The target is a DUF1643 domain-containing protein from Halobacteria.

Target sequence: MDVTDSPGADPPKPTYTDTGATFGGDGTYRYRLSRAWAPGPTAAFVLLNPSTADADTDDRTVTRCVKYAAGMGFGRLTLVNLYALRSSDPAALESHPAPVGPENDAHVAAACEAADRVIVGWGNAGGERGREVAAQLDAEVYAIGTTRAGHPRHPSRTAYDATVGRFSYDG

Starting minibinder, 65 residues: MRPGVELTETERDDLAIYIRGLPHHAAALEEAGRAGDDELFDDKAELLAWVIKNFRNFLERVERR

The two are predicted to dock like this:
């Protein structure tokens, strides 16, 4: 048994003071999700694509991002994605004719510009789209580790005490 | 000048987030207490304690380098 507090222990989930989400295409797309639990700095997470979370309901990914952000001292987060297409199956991104969503780039840019820190975590599936978004952000971004292929690791694949570092793709 | 205590750029950025965020978490706890909301007070206290623990762990990692 670990005689110290275990790294990556399940942190407390904060009680929200505000929640929100922005949808499009009659719910086909979720462009933005927000949670606030304190005044203070804002984290923006740029992940792969949304699953089931909405304005009032967290999924596992949102819960992890919130716990991670809260533990780092943030009071709020905004979650945006490489693709706005809502699906729990990433393979849908390859088959759907418009997985990015027509308003998504604007939402990504706005969220990242407003944040005190941008954390990317789209994994290997981000592929070329991930490289394009990273280049467009033209801002310092962070990741919670990288995959062996050099992509930013998804927060579901990291310990809550993992080190956050600056991220860029190799040229 | 003494060598050894030099934060990386990432460590400076992390420190800034902790320093800016901690007072707001403390204020949220105080507000819950003033409101008499015992459940919210307990939640904010647990969160503040968690942030403080992470901040101490951060400082220890910096010191171990």
């Amino acid at each position: 048994m670990d005689v110290t507090d275990s790294p990556g222990a399940d942190p407390p989930k904060p009680t929200y003071t505000d929640t929100g989400a922005t949808f499009g295409g009659d719910g086909t797309y979720r462009y933005r999700l927000s949670r606030a639990w304190a005044p203070g700095p804002t984290a923006a997470f740029v992940l792969l694509n949304p699953s089931t979370a909405d304005a009032d309901t967290d999924d596992r990914t949102v819960t992890r991002c919130v716990k991670y952000a809260a533990g780092m001292g943030f009071g709020r987060l905004t979650l945006v994605n490489l693709y706005a297409l809502r699906s729990s199956d990433p393979a849908a991104l390859e088959s759907h004719p418009a997985p990015v969503g027509p308003e998504n780039d604007a939402h990504v840019a706005a969220a990242c510009e407003a944040a005190d820190r941008v954390i990317v975590g789209w994994g290997n599936a981000g592929g070329e789209r991930g490289r394009e978004v990273a280049a467009q952000l033209d801002a310092e971004v962070y990741a919670i580790g990288t995959t062996r292929a050099g992509h930013p690791r998804h927060p579901s694949r990291t310990a809550y005490d993992a080190t956050v570092g600056r991220f860029s793709y190799d040229g | 000048m003494r060598p050894g205590v030099e934060l990386t750029e990432t460590e400076r950025d992390d420190l800034a987030i902790y320093i800016r965020g901690l007072p707001h978490h403390a204020a949220a706890l105080e507000e819950a207490g003033r409101a008499g909301d015992d459940e919210l007070f307990d939640d904010k206290a647990e969160l503040l304690a968690w942030v403080i623990k992470n901040f101490r762990n951060f400082l220890e990692r910096v010191e171990r380098r």

All the structures and binding outcomes here are computed predictions, not measurements.

## Round 1: E9R + T10L + L47D

On the binder's first helix, E9 forms a salt bridge with target R166, and T10 grazes target Y142. On the second helix, L47 lightly touches target P12, P14, W37 and A70. Together, the changes bring a large loss of predicted affinity.

R9 pairs with target E140 but sits near the like-charged R166, L10 rests on target Y142, and D47 meets target P14. Putting a charge in the largely nonpolar surroundings of position 47 is a plausible cost, though no change is tested alone.

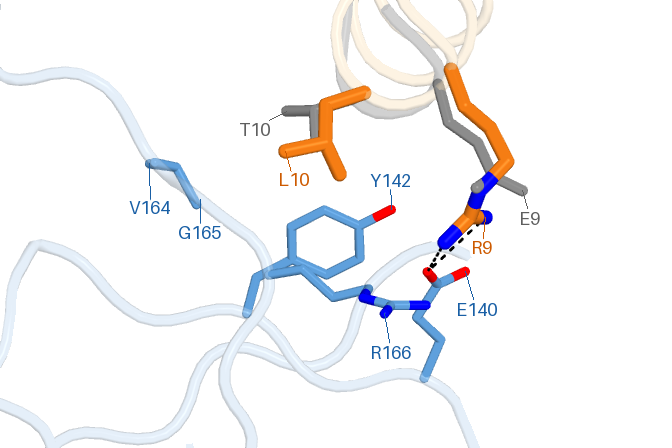
E9R and T10L near target E140, Y142 and R166, with old side chains in gray, new ones in orange and target residues in blue. Each close-up shows one of several predicted models, with close polar atoms joined by dashes; the text goes by what most predictions agree on, which may be fewer bonds.

## Round 2: E9H + Y18S + R20L

In the starting design, E9 pairs with target R166, Y18 lies against target M72, and R20 rests on target P41 while forming a salt bridge with D116. The prediction points to a much worse binder.

The variant cannot be placed reliably on the target, so its contacts are unknown. Giving up charge pairing and an aromatic ring together may leave the first helix too little to hold on with.

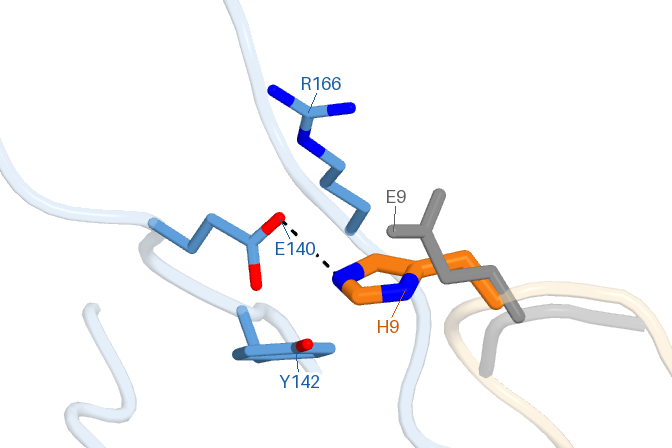
E9H beside target E140, Y142 and R166.

## Round 3: Y18K + H25T + N54T

Binder Y18 contacts target M72, H25 sits loosely near target W37, A70 and F74, and N54 hydrogen-bonds to the backbone of target G71. This variant is predicted to be a far weaker binder than the best design so far.

T54 keeps the backbone bond, but K18 only brushes M72, T25 has no steady contact, and binder I17 loses target P41. Thinner packing along the first helix is a likely explanation.

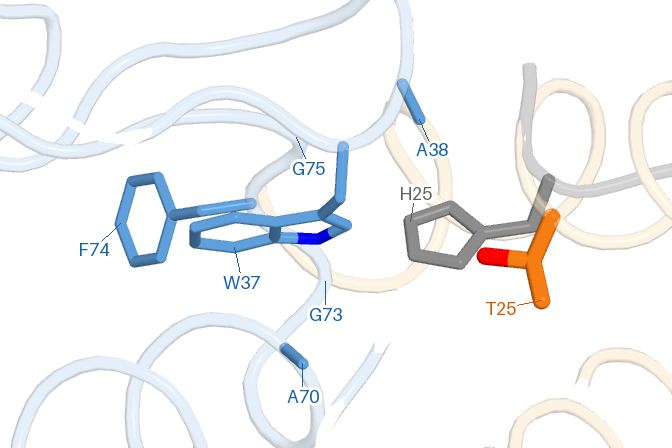
H25T near target W37, A70 and F74.

## Round 4: E9Q + I17P + Y18F

Binder I17 nestles against target P41, G73 and F74, while E9 and Y18 engage target R166 and M72. With these changes, the modelled association deteriorates sharply.

Q9 has no steady partner, P17 loses P41, and F18 still reaches M72. Proline is the natural suspect, since it lacks the backbone NH that a helix needs, but its effect is not isolated.

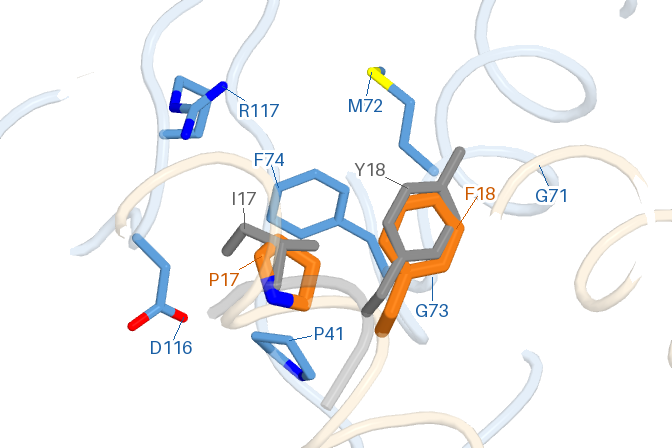
I17P and Y18F with target P41, M72, G73 and F74.

## Round 5: E46D

E46, on the binder's second helix, leans against target P12. Were the binder to take on E46D, the expected result would be little change in binding.

The shorter aspartate still reaches P12, suggesting that this contact doesn't need glutamate's length. The starting design remains the best design so far.

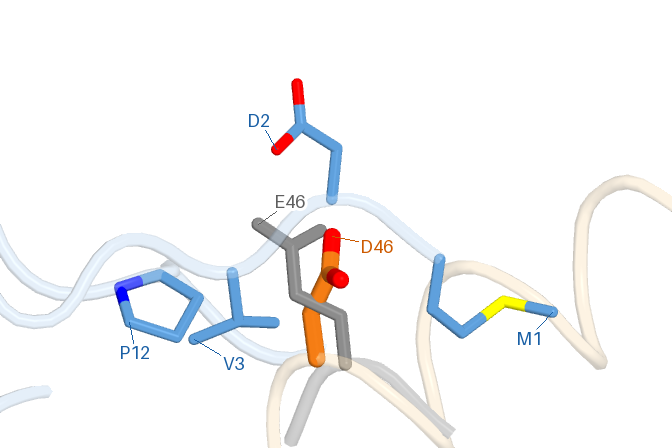
E46D near target V3 and P12.

## Round 6: L40F + E46D + L47I

These binder positions face the target's N-terminal loop: L40 touches T15, E46 touches P12, and L47 skims P12 and P14. Predicted affinity for the variant falls steeply.

No dependable bound arrangement emerges. Since E46D is tolerated alone, suspicion falls on the bulkier F40, the beta-branched I47, or the combination.

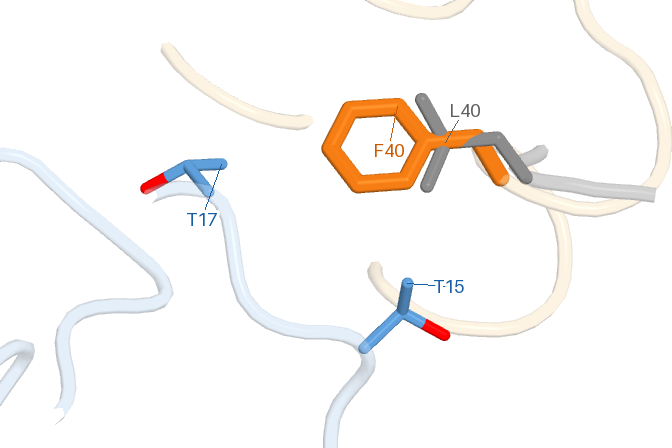
L40F beside target T15 and T17.

## Round 7: E9D

Binder E9 pairs with target R166 while lying close to the negatively charged target E140. Shortening it to aspartate leaves predicted affinity about level.

D9 preserves both the packing and the salt bridge with R166, which probably explains the small effect. The change is not carried forward.

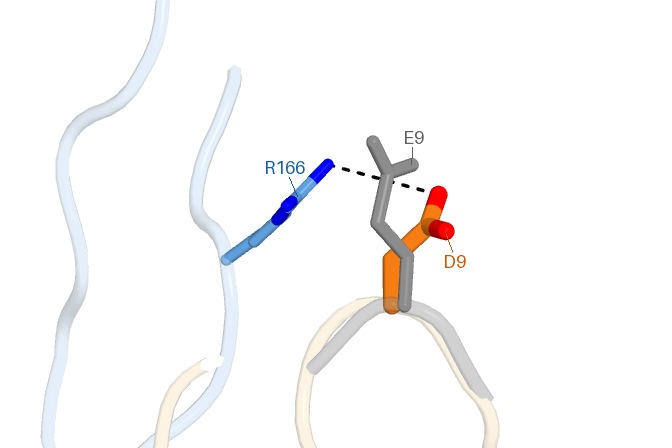
E9D next to target R166.

## Round 8: L47F

Binder L47 makes only glancing contact with target P12, P14, W37 and A70. With phenylalanine here, the prediction is a much worse binder.

The complex is too uncertain to read contacts from. A rigid ring may not fit where leucine does: light contact need not mean there is room to spare.

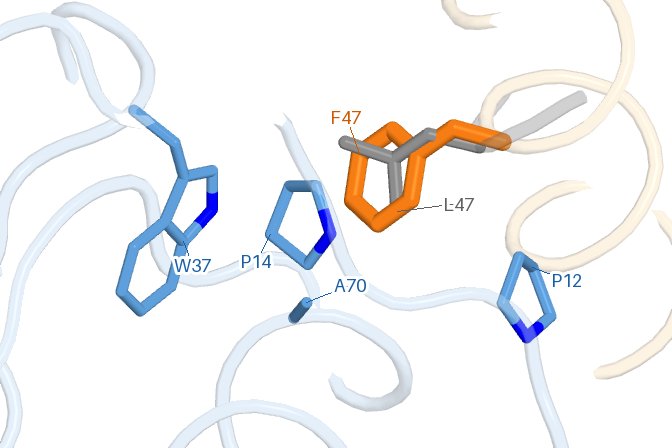
L47F among target P12, P14, W37 and A70.

## Round 9: E9K

This change reverses the charge of binder E9, the partner of target R166. The E9K variant is predicted to bind about as well as the best design so far.

K9 switches partners and forms a salt bridge with target E140. With both charges nearby on the target, this position seems able to use either sign. E9 stays.

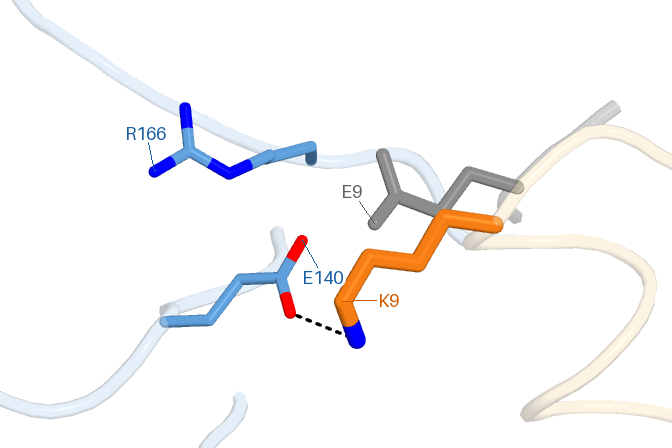
E9K with target E140 and R166.

## Round 10: D13W + K44I + W50V

Binder D13 hydrogen-bonds to target Y142 and forms a salt bridge with R166. K44 bonds to the target backbone at T15 and W37, and W50 covers target P11 and P12. With all three replaced, the computed association worsens greatly.

The binder's placement is unreliable. Lost polar anchors at 13 and 44 could be responsible, and the effect of valine at 50 cannot be separated from theirs.

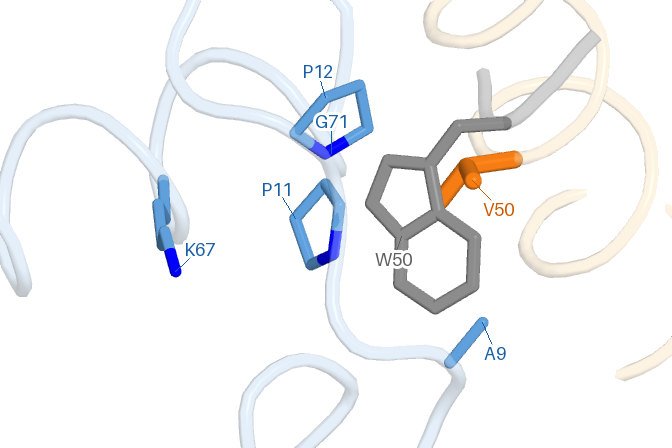
W50V near target P11, P12, K67 and G71.

## Round 11: D13W

Here only binder D13 changes, giving up the carboxylate that engages target Y142 and R166. Adopting D13W would mean a large predicted loss of binding.

Again there is no trustworthy complex. Tryptophan is bulky and cannot form the salt bridge, so D13 looks like a real anchor. This change could be enough to explain the previous round.

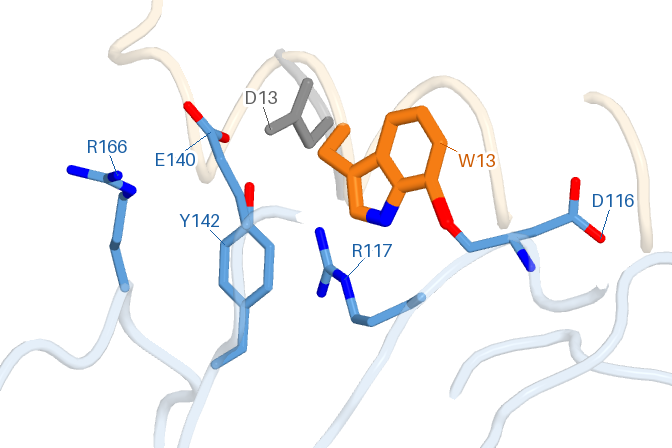
D13W among target R117, E140, Y142 and R166.

## Round 12: E46G

Glycine removes the side chain that binder E46 lays against target P12. Predicted affinity stays about the same.

G46 hardly reaches P12, and contacts shift along the second helix: L47 gains target P14, for example, while L40 loses target T15. Taken with E46D, this suggests that the side chain at 46 contributes little. The change is not kept.

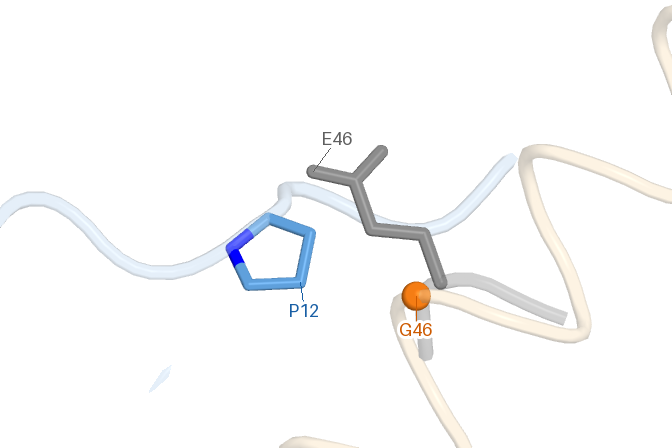
E46G beside target P12.

## Round 13: H25Y

Binder H25 only brushes the target patch around W37, A70 and F74. Swapping it for tyrosine brings a gain in predicted affinity.

Y25 presses against target W37 and hydrogen-bonds to it, as well as to the backbone of A70 and F74. The longer, hydroxyl-tipped side chain appears to span a gap that histidine and threonine leave open. Elsewhere, binder W50 gains a bond to the backbone of target K67, and D43 loses its bond to target T15. H25Y is carried forward.

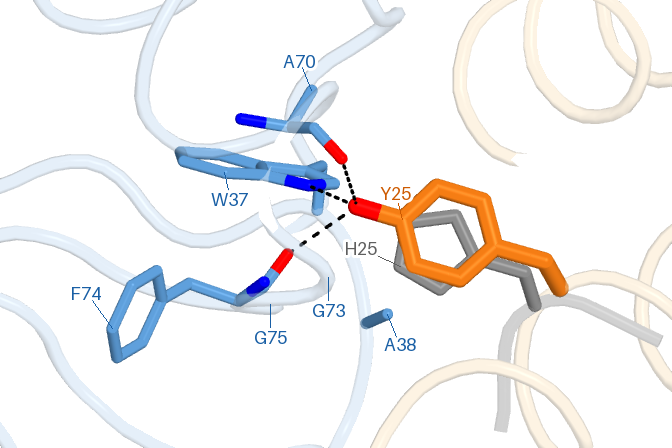
H25Y with target W37, A70, G73 and F74.

## Round 14: D43N

In the design carrying Y25, binder D43 scarcely contacts target T15. The prediction for D43N is a better binder.

N43 hydrogen-bonds to the backbone of target K13 and T15 and to the T15 side chain, and rests against P14. Binder L40 also regains its contact with T15. Unlike aspartate, asparagine can both donate and accept hydrogen bonds, which probably suits this stretch of loop backbone. D43N joins H25Y in the best design so far.

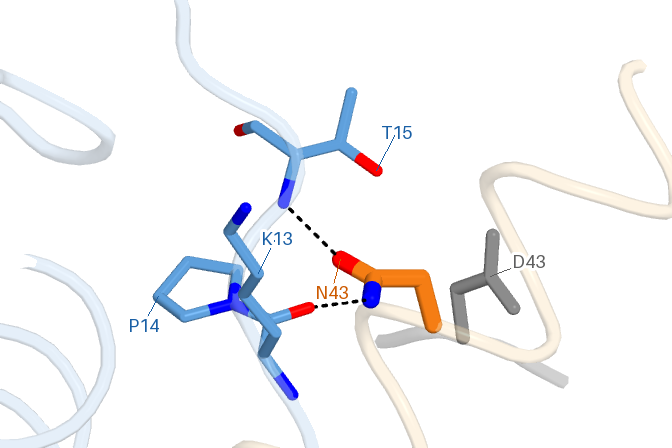
D43N alongside target K13, P14 and T15.

## Round 15: R20I + N43Q + N54Q

Binder R20 engages target P41 and D116, N43 holds the target loop from K13 to T15, and N54 sits against target G71. This variant is modelled as a far weaker binder than the best design so far.

I20 keeps P41 but loses the salt bridge. Q43 still bonds to T15 but lets go of the loop backbone, and Q54 stays on G71. Either the missing charge or the longer amides could account for the drop.

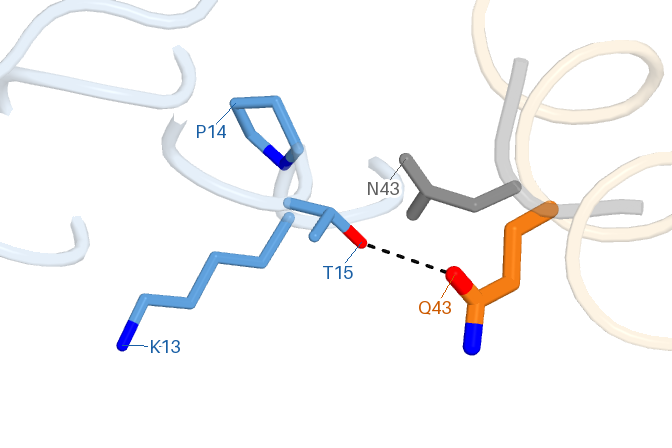
N43Q alongside target K13, P14 and T15.

## Round 16: E9D

E9D returns, now alongside Y25 and N43, with binder E9 still paired to target R166. With this change, the predicted association seems to hold.

This time D9 only grazes R166. Losing the salt bridge at so little cost suggests that position 9 is peripheral, in keeping with the earlier single changes there. E9 is retained.

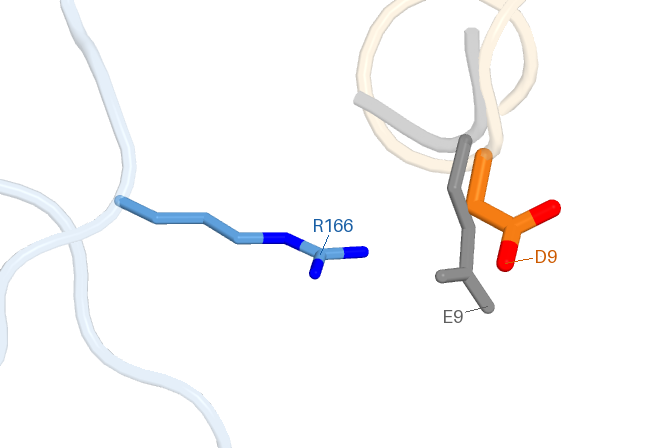
E9D near target R166.

## Round 17: I17M + V51N + N54Q

Binder I17 fits against target P41, G73 and F74, V51 lightly touches target A70, G71 and G73, and N54 contacts G71. Were the binder to take on these changes, the expected result would be a large loss of binding.

N51 gains hydrogen bonds to the backbone of A70 and G73, but M17 loses G73, Q54 hardly reaches G71, and binder W50 loses target K67, A70 and G71. The new bonds may not repay the disturbed packing and the cost of stripping water from an amide.

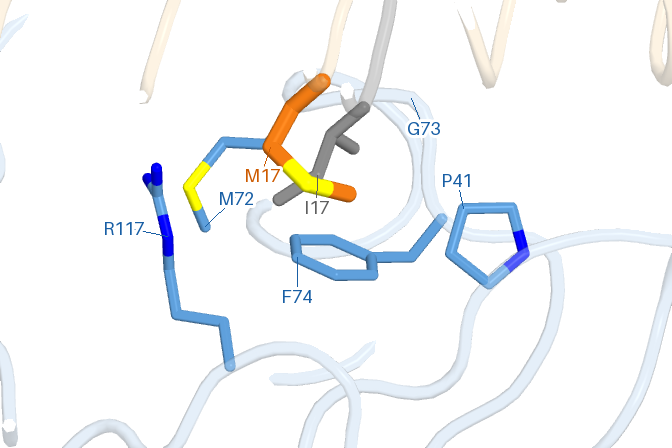
I17M with target P41, M72, G73 and F74.

## Round 18: K44R

Binder K44 hydrogen-bonds to the backbone of target W37. Predicted affinity for the K44R variant is essentially unchanged.

R44 reaches the backbone of both target T15 and W37, while binder N43 loses its bond to the T15 side chain and W50 loses target A70. The gains and losses may cancel. The change is not kept.

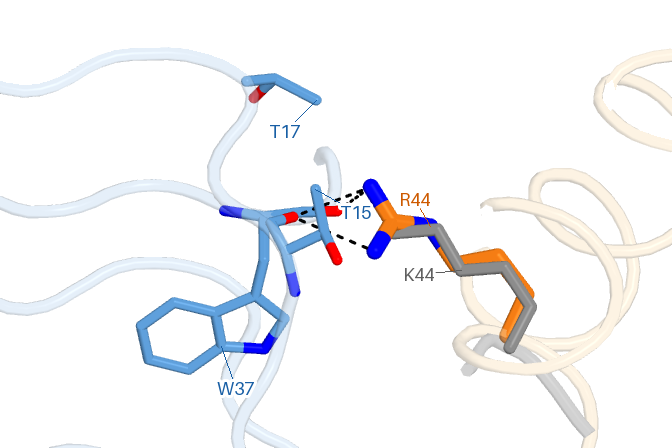
K44R near target T15, T17 and W37.

## Round 19: D14N + K44R + W50N

Binder D14 forms a salt bridge with target R117, and K44 bonds to the backbone of target W37. W50 spreads over target P11, P12, A70, G71 and Y160 and bonds to the K67 backbone. The combination yields a gain in predicted affinity and is kept.

N14 hydrogen-bonds to target R117 and the V164 backbone and lies against M72. R44 bonds to the T15 and W37 backbone, while N50 retains only P12. K44R alone is neutral, so the gain probably involves the other changes. The richer contacts of N14 make it a candidate, but nothing isolates it, and the contacts don't explain why losing so much tryptophan packing is tolerated.

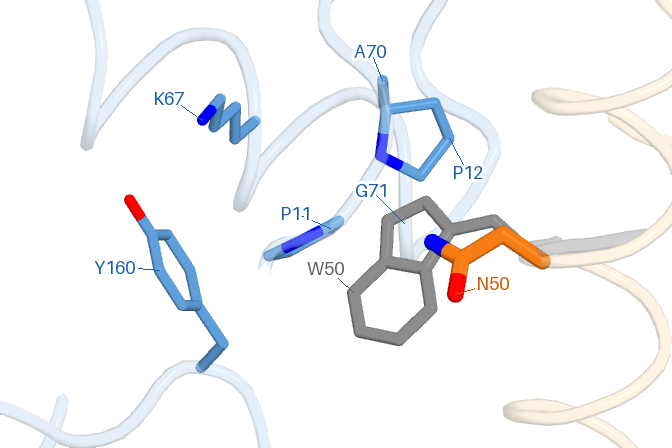
W50N among target P11, P12, K67, A70, G71 and Y160.

## What this target wants

The best design overall carries D14N + H25Y + D43N + K44R + W50N. It is predicted to bind far better than the start, with a confidently modelled interface.

Final sequence: MRPGVELTETERDNLAIYIRGLPHYAAALEEAGRAGDDELFDNRAELLANVIKNFRNFLERVERR

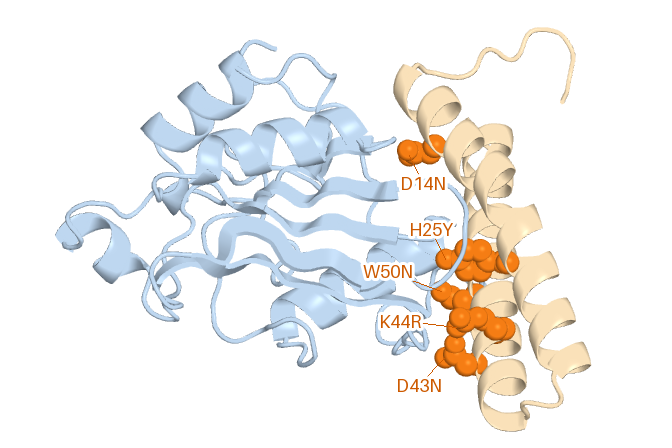
The final complex, with the target in pale blue, the binder in pale orange and side chains that differ from the start as orange spheres.

The predictions favor side chains that hydrogen-bond to the target's backbone. The clearest cases, each tested alone, are tyrosine at binder position 25, reaching target A70 and F74 as well as the W37 side chain, and asparagine at 43, holding the target loop from K13 to T15.

On the first helix, they also favor keeping aspartate at 13 for target Y142 and R166. With less direct evidence, they support asparagine at 14, isoleucine at 17 and an aromatic ring at 18 over the target's P41, M72 and F74 surface, and arginine at 20 for target D116. On the second helix, they favor leucine at 47 against target P12 and P14, and accept lysine or arginine at 44. Binder positions 9 and 46 tolerate every single change tried, and 50 need not be tryptophan in the final combination.

The predictions argue most directly against bulky aromatics at 13 and 47. Combined changes also warn against proline at 17, a charge at 47, nonpolar replacements at 20, and longer amides at 43 and 54. New hydrogen bonds seem to help most when the surrounding packing largely survives.